# Reading a minibinder's interface with PCu(A)C, substitution by substitution

The target is the copper chaperone PCu(A)C from Brevundimonas. Its binding site spans a set of strands, the neighboring loops and a helix near the C-terminus.

Target sequence: MFKRALTLTASLAMLAASPAIAEEPASAGPLDLTRRIVASSGAAGEDSAGYVRIRNGSPVADELVGVSCACAERVEFHRINRGPDGVSMDADPIWIVPGRGTLEVRPGSDLHFMLIRFDPTEAAAGQVRLTFRFRDAGAVEADFALTGDSRAAWAAFD

The starting minibinder, 78 residues long: HTPEEKRNSRIILRHLDELAEELADAAERLGDDEFYDLVREAVEELAERKGVNLSKAYVNVLTAALMELAMEVAEARR

The predicted pose of the binder on its target:
């Protein structure tokens, strides 16, 4: 059955060669960034979609107000909206990280961020470094693993 | 995404519910890799039929969204 996958378990011993990308914490105050993935097609100058899970341990909501990377001209927050008049993909100015909750930007959901004009030559050891800027928690740099496409990103996301 | 890419994706997005209904049985029967390939091909074929270009990033995003919709349809049919 597709959804249930899982076995989360992959044996962690085989990941020793890339420990930093696998599960290295990335935090800004009470915020934890996990499942940090860019679904790169690999071609320079094309866009690439990114995904992340942001868990907030504070009772107070925060806002993701920007993302940047040397690897992209800019980063846009996108939402797929389905309504009675049709479907659209729109840009959001910010995303809310709920208090004591999670902002889930996952493959297959209505949210993704897009790295515009992605430059894969900025990658090191299969990762790119993004800066996330939160209204209250401030800025954090976090390494994102490059996958080859949405299939790999989907598989890597819980 | 450029304005043209946004317009092209809107054409495809309009058909996602229909494609999800057509793909629901496959969502239950195929392994993950086979289902991903089938869904991606459906997105690409629809784009070709409608005469629209999609970037690879958009194909990737729409494929993931359509997989989720098809699985939701399959779940609802049970």
């Amino acid at each position: 059955m597709f959804k249930r996958a899982l076995t989360l378990t992959a044996s962690l011993a085989m990941l020793a060669a890339s420990p930093a990308i696998a599960e290295e914490p990335a935090s800004a105050g009470p915020l934890d960034l996990t499942r940090r993935i860019v679904a790169s097609s690999g071609a320079a100058g094309e866009d690439s979609a990114g995904y992340v899970r942001i868990r907030n341990g504070s009772p107070v909501a925060d806002e993701l107000v920007g993302v940047s990377c040397a690897c992209a001209e800019r980063v846009e927050f996108h939402r797929i909206n389905r309504g009675p008049d049709g479907v659209s993909m729109d840009a959001d100015p910010i995303w809310i990280v709920p208090g004591r909750g999670t902002l889930e930007v996952r493959p297959g959901s209505d949210l993704h961020f897009m790295l515009i004009r992605f430059d894969p030559t900025e990658a090191a050891a299969g990762q790119v470094r993004l800066t996330f800027r939160f209204r209250d928690a401030g800025a954090v740099e976090a390494d994102f693993a490059l996958t080859g496409d949405s299939r790999a990103a989907w598989a890597a996301f819980d | 995404h450029t304005p043209e890419e946004k317009r092209n994706s809107r054409i495809i997005l309009r058909h996602l519910d229909e494609l999800a209904e057509e793909l629901a049985d496959a969502a239950e029967r195929l392994g993950d890799d086979e289902f991903y390939d089938l869904v991606r091909e459906a997105v690409e074929e629809l784009a070709e039929r409608k005469g629209v270009n999609l970037s690879k990033a958009y194909v990737n995003v729409l494929t993931a969204a359509l997989m989720e919709l098809a699985m939701e349809v399959a779940e609802a049919r049970r």

At the start, binder helix 1 lies along target Val87 to Met89, helix 2 meets target Arg151, and helix 3 runs across target Met114, His112 and Trp154. All structures and outcomes here are computed predictions, with no experiment behind them. Each mutant is built on and compared with the incumbent, the best design so far.

## 1. p.His1Arg, p.Tyr36Asn and p.Ala64Gln

Applied together, these substitutions yield a binder predicted to match the starting design. Binder residue 1 gives up its hold on target Glu76, His78 and Met114, and Asn36 keeps target Arg151 but not Ser150. Binder Gln64 gains a hydrogen bond to the target's Ser150 backbone while Asn60 loses one there. Gains and losses may cancel, and the start remains the incumbent.

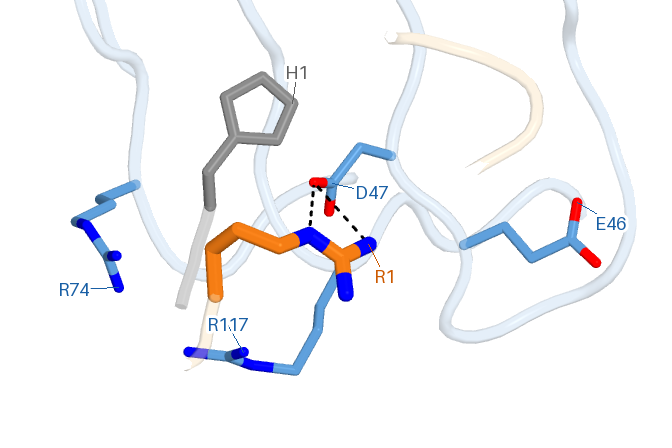
p.His1Arg near target Asp47 and Arg74, with the old side chain gray, the new one orange and target residues blue. Each close-up shows one of several predicted models, with close polar atoms joined by dashes; the text goes by what most predictions agree on, which may be fewer bonds.

## 2. p.Ala65Arg

Calculations indicate that p.Ala65Arg favors complex formation. The alanine on helix 3 hardly reaches the target, whereas arginine lies against target Ile80, Ser109 and Asp110 and hydrogen-bonds to the Gly108 backbone. Binder Glu68 also gains a salt bridge with target Arg106. The added reach apparently outweighs the like charge of nearby target Arg82. This mutant becomes the incumbent.

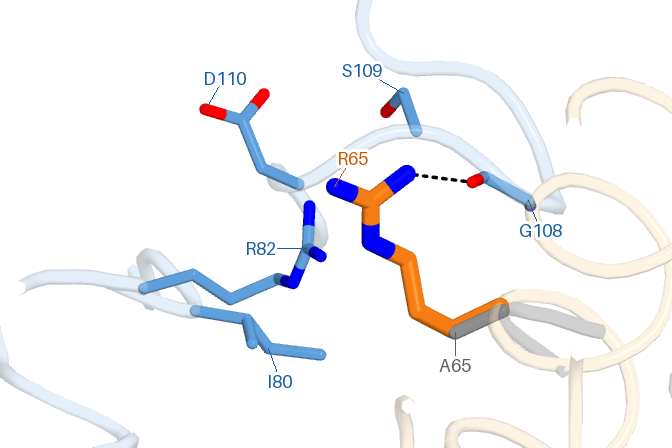
p.Ala65Arg among target Ile80, Arg82, Gly108, Ser109 and Asp110.

## 3. p.Val61Tyr

In the modelled complex, p.Val61Tyr binds far less favorably than the incumbent. The valine on helix 3 rests against target His112, while the mutant cannot be placed reliably, so its contacts are unknown. A plausible reading is that an aromatic ring is too large for this spot. Valine stays.

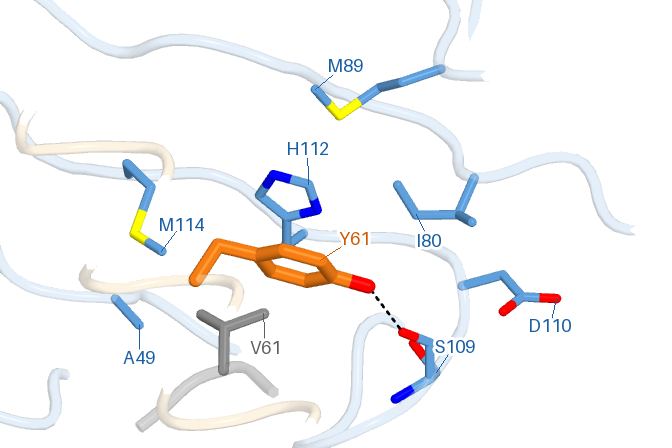
p.Val61Tyr with target Ile80, Met89, His112 and Met114.

## 4. p.Lys56Asp

For p.Lys56Asp, we'd expect binding on par with the incumbent's. Either side chain at this helix 3 position only grazes target Ser41 and Glu46, which probably explains why reversing the charge matters so little. Lysine is retained.

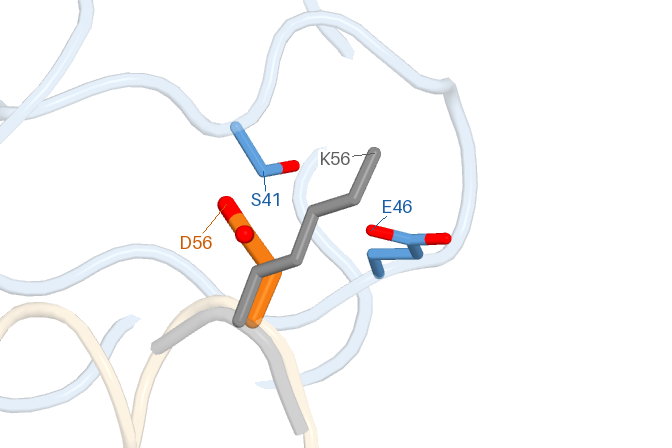
p.Lys56Asp beside target Ser41 and Glu46.

## 5. p.Glu5Asp, p.Tyr58Glu and p.Leu69Phe

This combination yields predicted binding equivalent to the incumbent's. Shortening binder residue 5 removes a close like-charge pairing with target Asp47, but Glu58 loses the tyrosine's packing against target Met89. Binder Phe69 leans on target Arg82 as leucine does. Charge relief may offset lost packing, and nothing is carried forward.

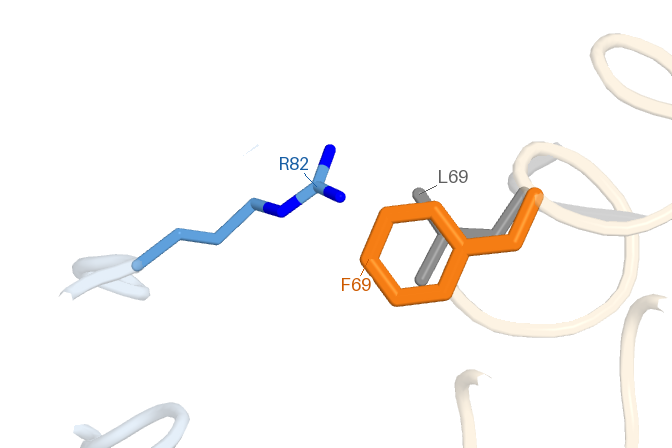
p.Leu69Phe next to target Arg82.

## 6. p.Arg10Gly, p.Arg65Leu and p.Met71Glu

By calculation, these substitutions disfavor complex formation and are dropped. Binder Leu65 keeps target Ile80 but loses the Gly108 to Asp110 loop, and the salt bridge from binder Glu68 to target Arg106 disappears. Binder Glu71 only skims target Trp154, where methionine packs, while residue 10 has little contact to lose. Positions 65 and 71 are both reasonable suspects.

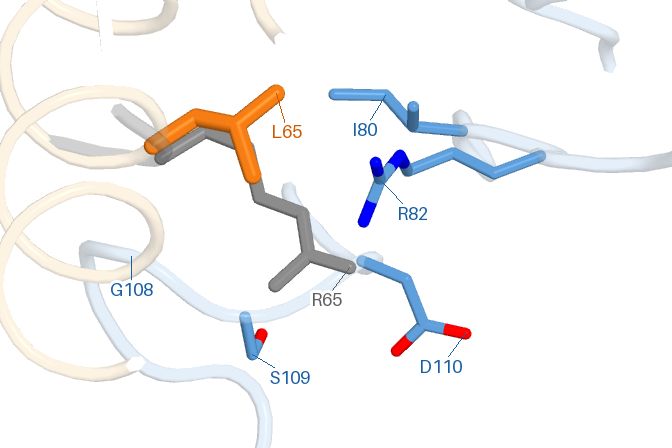
p.Arg65Leu with target Ile80, Arg82 and Gly108 to Asp110.

## 7. p.Lys56Tyr

Modelled with the target, p.Lys56Tyr binds about as favorably as the incumbent. Tyrosine replaces a glancing contact with packing against target Ser41 and a hydrogen bond to the Gly148 backbone. The contacts don't explain why this brings no benefit, and the incumbent stands.

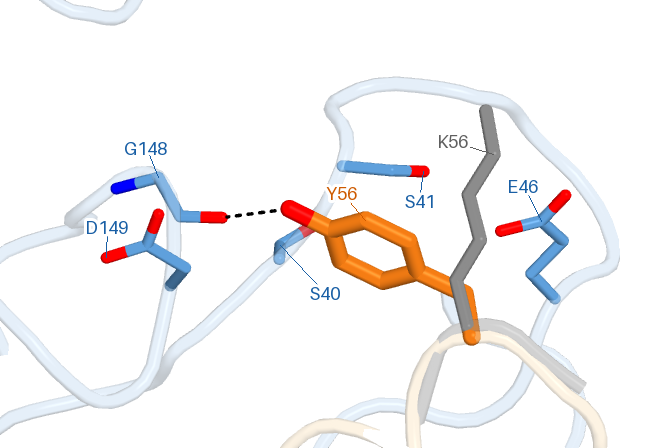
p.Lys56Tyr near target Ser41, Glu46 and Gly148.

## 8. p.Asn60Asp

We'd expect p.Asn60Asp to bind more strongly than the incumbent. This helix 3 position keeps its backbone hydrogen bond and packing with target Ser150, and now also touches target Ser41 and Asp149. A closer fit may contribute, though the contacts explain the gain only partly, since Asp149 is itself acidic. Binder Asp60 joins Arg65 in the incumbent.

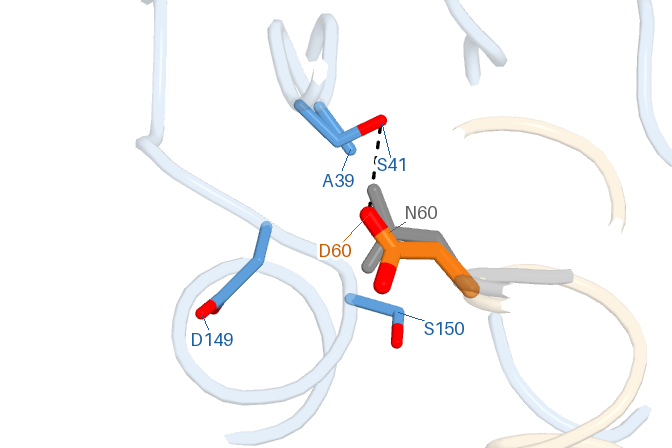
p.Asn60Asp with target Ser41, Asp149 and Ser150.

## 9. p.Arg10Lys

On its own, p.Arg10Lys yields a binder computed to equal the incumbent. Packing at this helix 1 position shifts from target Val87 to Ser88 with the charge unchanged, which looks like an even trade. The incumbent is unchanged.

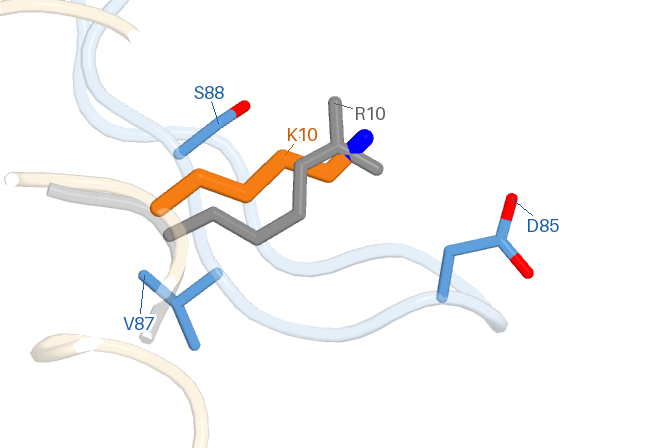
p.Arg10Lys alongside target Asp85, Val87 and Ser88.

## 10. p.Ala64Val

Calculations put p.Ala64Val as neutral toward complex formation. Valine keeps the alanine's contact with target Trp154 and adds target Gly108 and Ser150. There seems to be spare room beside helix 3 here, with little reward for filling it. Alanine stays.

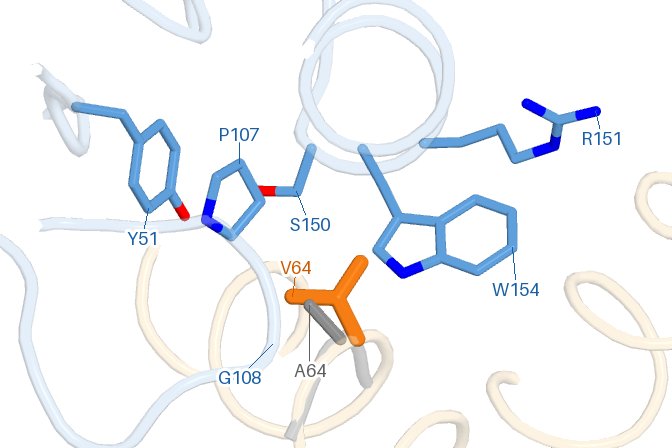
p.Ala64Val among target Gly108, Ser150 and Trp154.

## 11. p.His1Met, p.Arg10Lys and p.Arg14Asn

In the modelled complex, this mutant binds far more favorably than the incumbent and replaces it. Binder Met1 packs against target His78 and Met89 as histidine does, trading a hydrogen bond to His78 for a backbone one to target Glu76. Binder Lys10 goes from the arginine's simple packing to hydrogen bonds with the target backbone at Asp85 and Val87. Binder Asn14, replacing a marginal contact, settles against target Gly86 and Val87 and bonds to the latter's backbone.

Binder Lys6 and Leu13 gain contacts too, suggesting that helix 1 seats better as a whole. No single substitution can take the credit, and p.Arg10Lys alone is neutral in mutant 9.

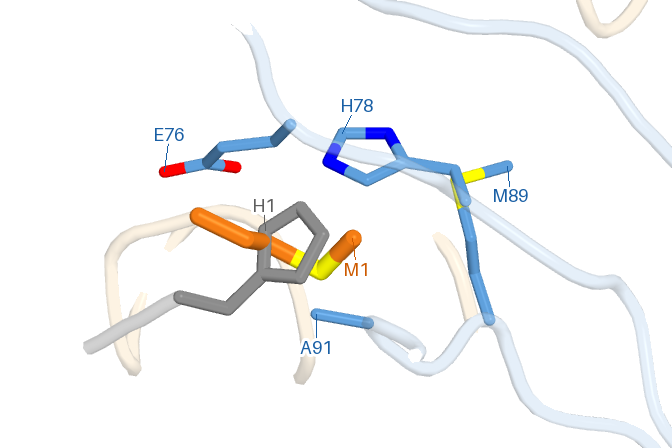
p.His1Met with target Glu76, His78 and Met89.

## 12. p.Lys10Arg, p.Leu13Glu and p.Asn14Arg

For this trio, we'd expect much weaker binding than the incumbent's. The arginines lose the hydrogen bonds to the target backbone at Asp85 and Val87. Binder Glu13 keeps target Ile80 and bonds to the Asn81 backbone, but abandons the leucine's packing along target Val87 to Met89. A charge on this largely nonpolar patch is probably costly, though the effects cannot be separated. None is kept.

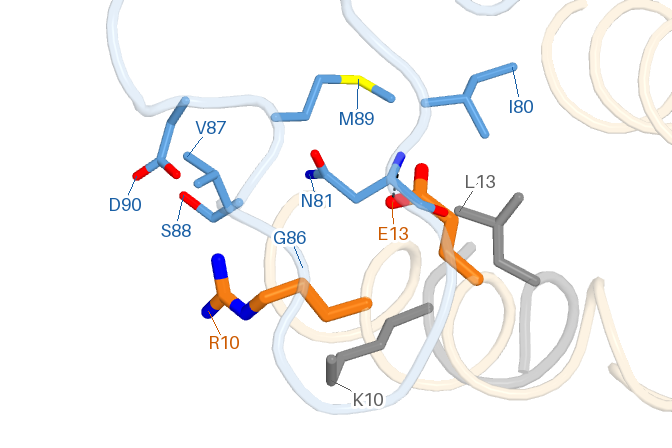
p.Leu13Glu and p.Lys10Arg with target Ile80, Asn81 and Gly86 to Asp90.

## 13. p.Leu13Trp

Applied to the incumbent, p.Leu13Trp yields a far looser predicted binder. Tryptophan still touches target Ile80, Val87 and Met89, but not Ser88, and binder Lys6 and Lys10 lose their hydrogen bonds to the target backbone. The bulky ring may wedge helix 1 away, so hydrophobicity alone seems insufficient. Leucine stays.

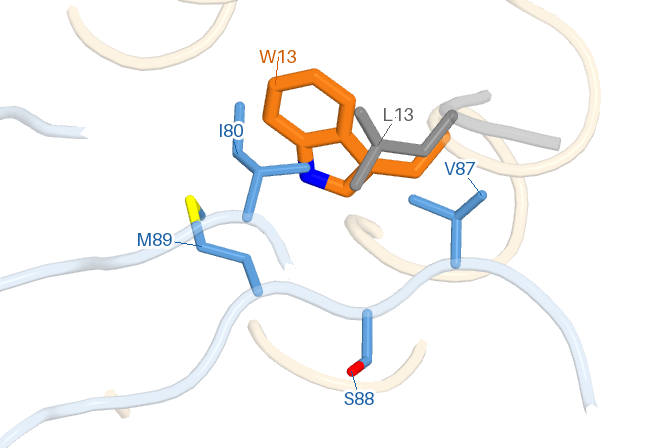
p.Leu13Trp against target Ile80, Val87, Ser88 and Met89.

## 14. p.Ala64Leu

The calculated effect of p.Ala64Leu on complex formation is neutral. Leucine retains target Pro107 and Trp154 and adds Ser150, while binder Glu68 slips off Trp154. As with valine, extra bulk appears merely tolerated, and it is not adopted.

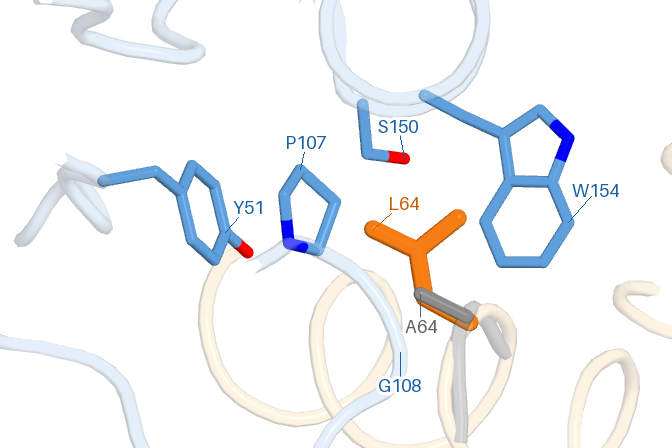
p.Ala64Leu near target Pro107, Ser150 and Trp154.

## 15. p.Met1Val, p.Ala57Ile and p.Arg65Leu

As modelled, this mutant binds much less favorably than the incumbent and is set aside. Binder Val1 loses target Met89, and Leu65 loses target Ser109 and the hydrogen bond to Gly108. Binder Ile57 adds target Ser48 and Ala49 to the alanine's Asp47 and Met114 contacts, which could mean crowding. The shared p.Arg65Leu echoes mutant 6, but neither mutant isolates it.

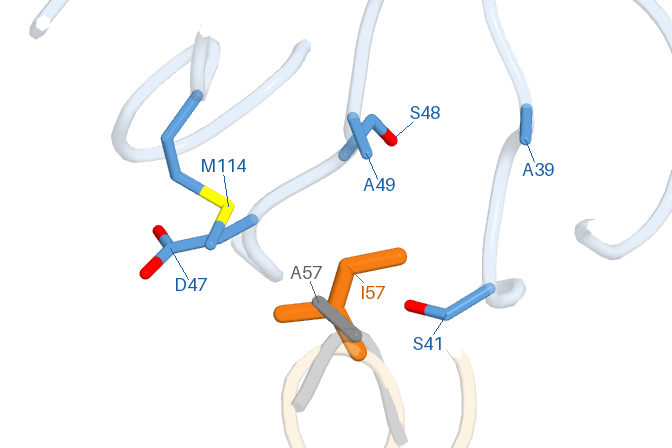
p.Ala57Ile among target Asp47, Ser48, Ala49 and Met114.

## 16. p.Asp17Glu

With p.Asp17Glu, expected binding is level with the incumbent's. Either acid on helix 1 forms a salt bridge with target Arg82, so this pairing seems to accommodate an extra methylene. Aspartate is retained.

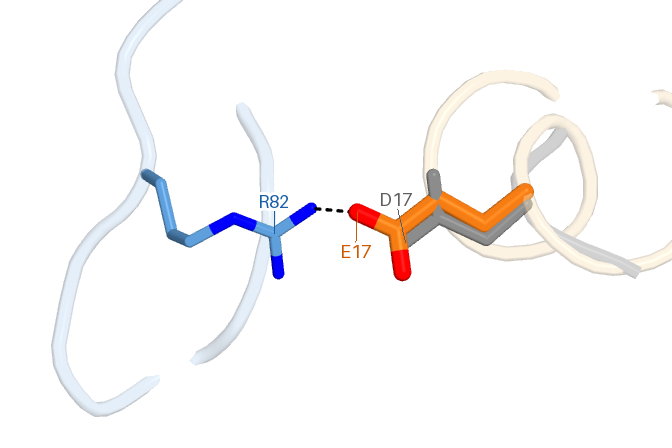
p.Asp17Glu beside target Arg82.

## 17. p.Asp60Tyr

Introducing p.Asp60Tyr yields a binder predicted to be equivalent to the incumbent. Tyrosine keeps target Asp149 and Ser150 and reaches Ser41, which aspartate no longer packs against in this incumbent. Since an uncharged ring does as well, negative charge is unlikely to be essential here. Aspartate stays.

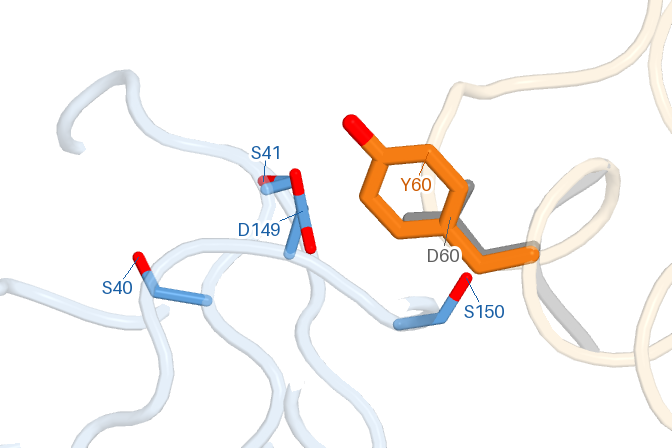
p.Asp60Tyr with target Ser41, Asp149 and Ser150.

## 18. p.Lys10Arg

Calculations indicate that p.Lys10Arg neither favors nor disfavors the complex. Arginine keeps the hydrogen bond to the target's Asp85 backbone and loses the one to Val87. Together with mutant 9, this suggests that the gain in mutant 11 owes more to binder Met1, Asn14 or both. The incumbent keeps lysine.

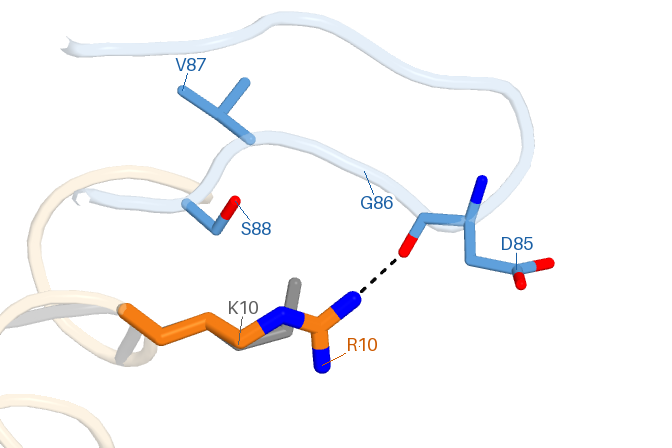
p.Lys10Arg alongside target Asp85 to Ser88.

## What the predictions favor

The best design overall is mutant 11, predicted to bind far better than the start, with a confidently modelled interface. It carries p.His1Met, p.Arg10Lys, p.Arg14Asn, p.Asn60Asp and p.Ala65Arg.

Its sequence: MTPEEKRNSKIILNHLDELAEELADAAERLGDDEFYDLVREAVEELAERKGVNLSKAYVDVLTARLMELAMEVAEARR

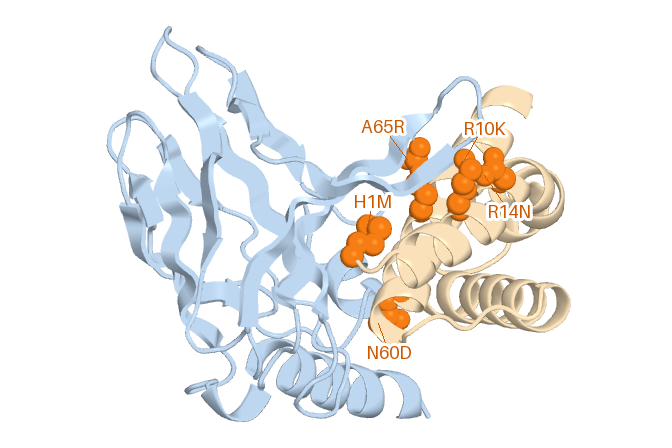
The whole final complex, with the target pale blue, the binder pale orange and side chains that differ from the start as orange spheres.

Along target Asp85 to Met89, the predictions favor a closely seated helix 1 that offers hydrogen bonds to the target backbone. On the binder, that means a medium-sized hydrophobic leucine at 13, supported by Lys6, lysine or arginine at 10, and the combination of Met1 and Asn14. Either acid at 17 pairs with target Arg82.

On helix 3, they favor compact Val61 against target His112 and a long hydrogen-bond donor, Arg65, reaching the target's Gly108 loop. Binder position 60 prefers aspartate to asparagine, and tyrosine does about as well as aspartate. Binder Met67, Glu68 and Met71 cover target Trp154, while Tyr36 and Asp37 on helix 2 engage target Arg151, although none of these is varied alone.

Binder positions 56 and 64 accept varied side chains without predicted gain. The clearest things to avoid are large aromatics at 13 and 61. With less certainty, because the evidence comes from combined substitutions, the predictions also argue against an acid at 13 and leucine in place of Arg65.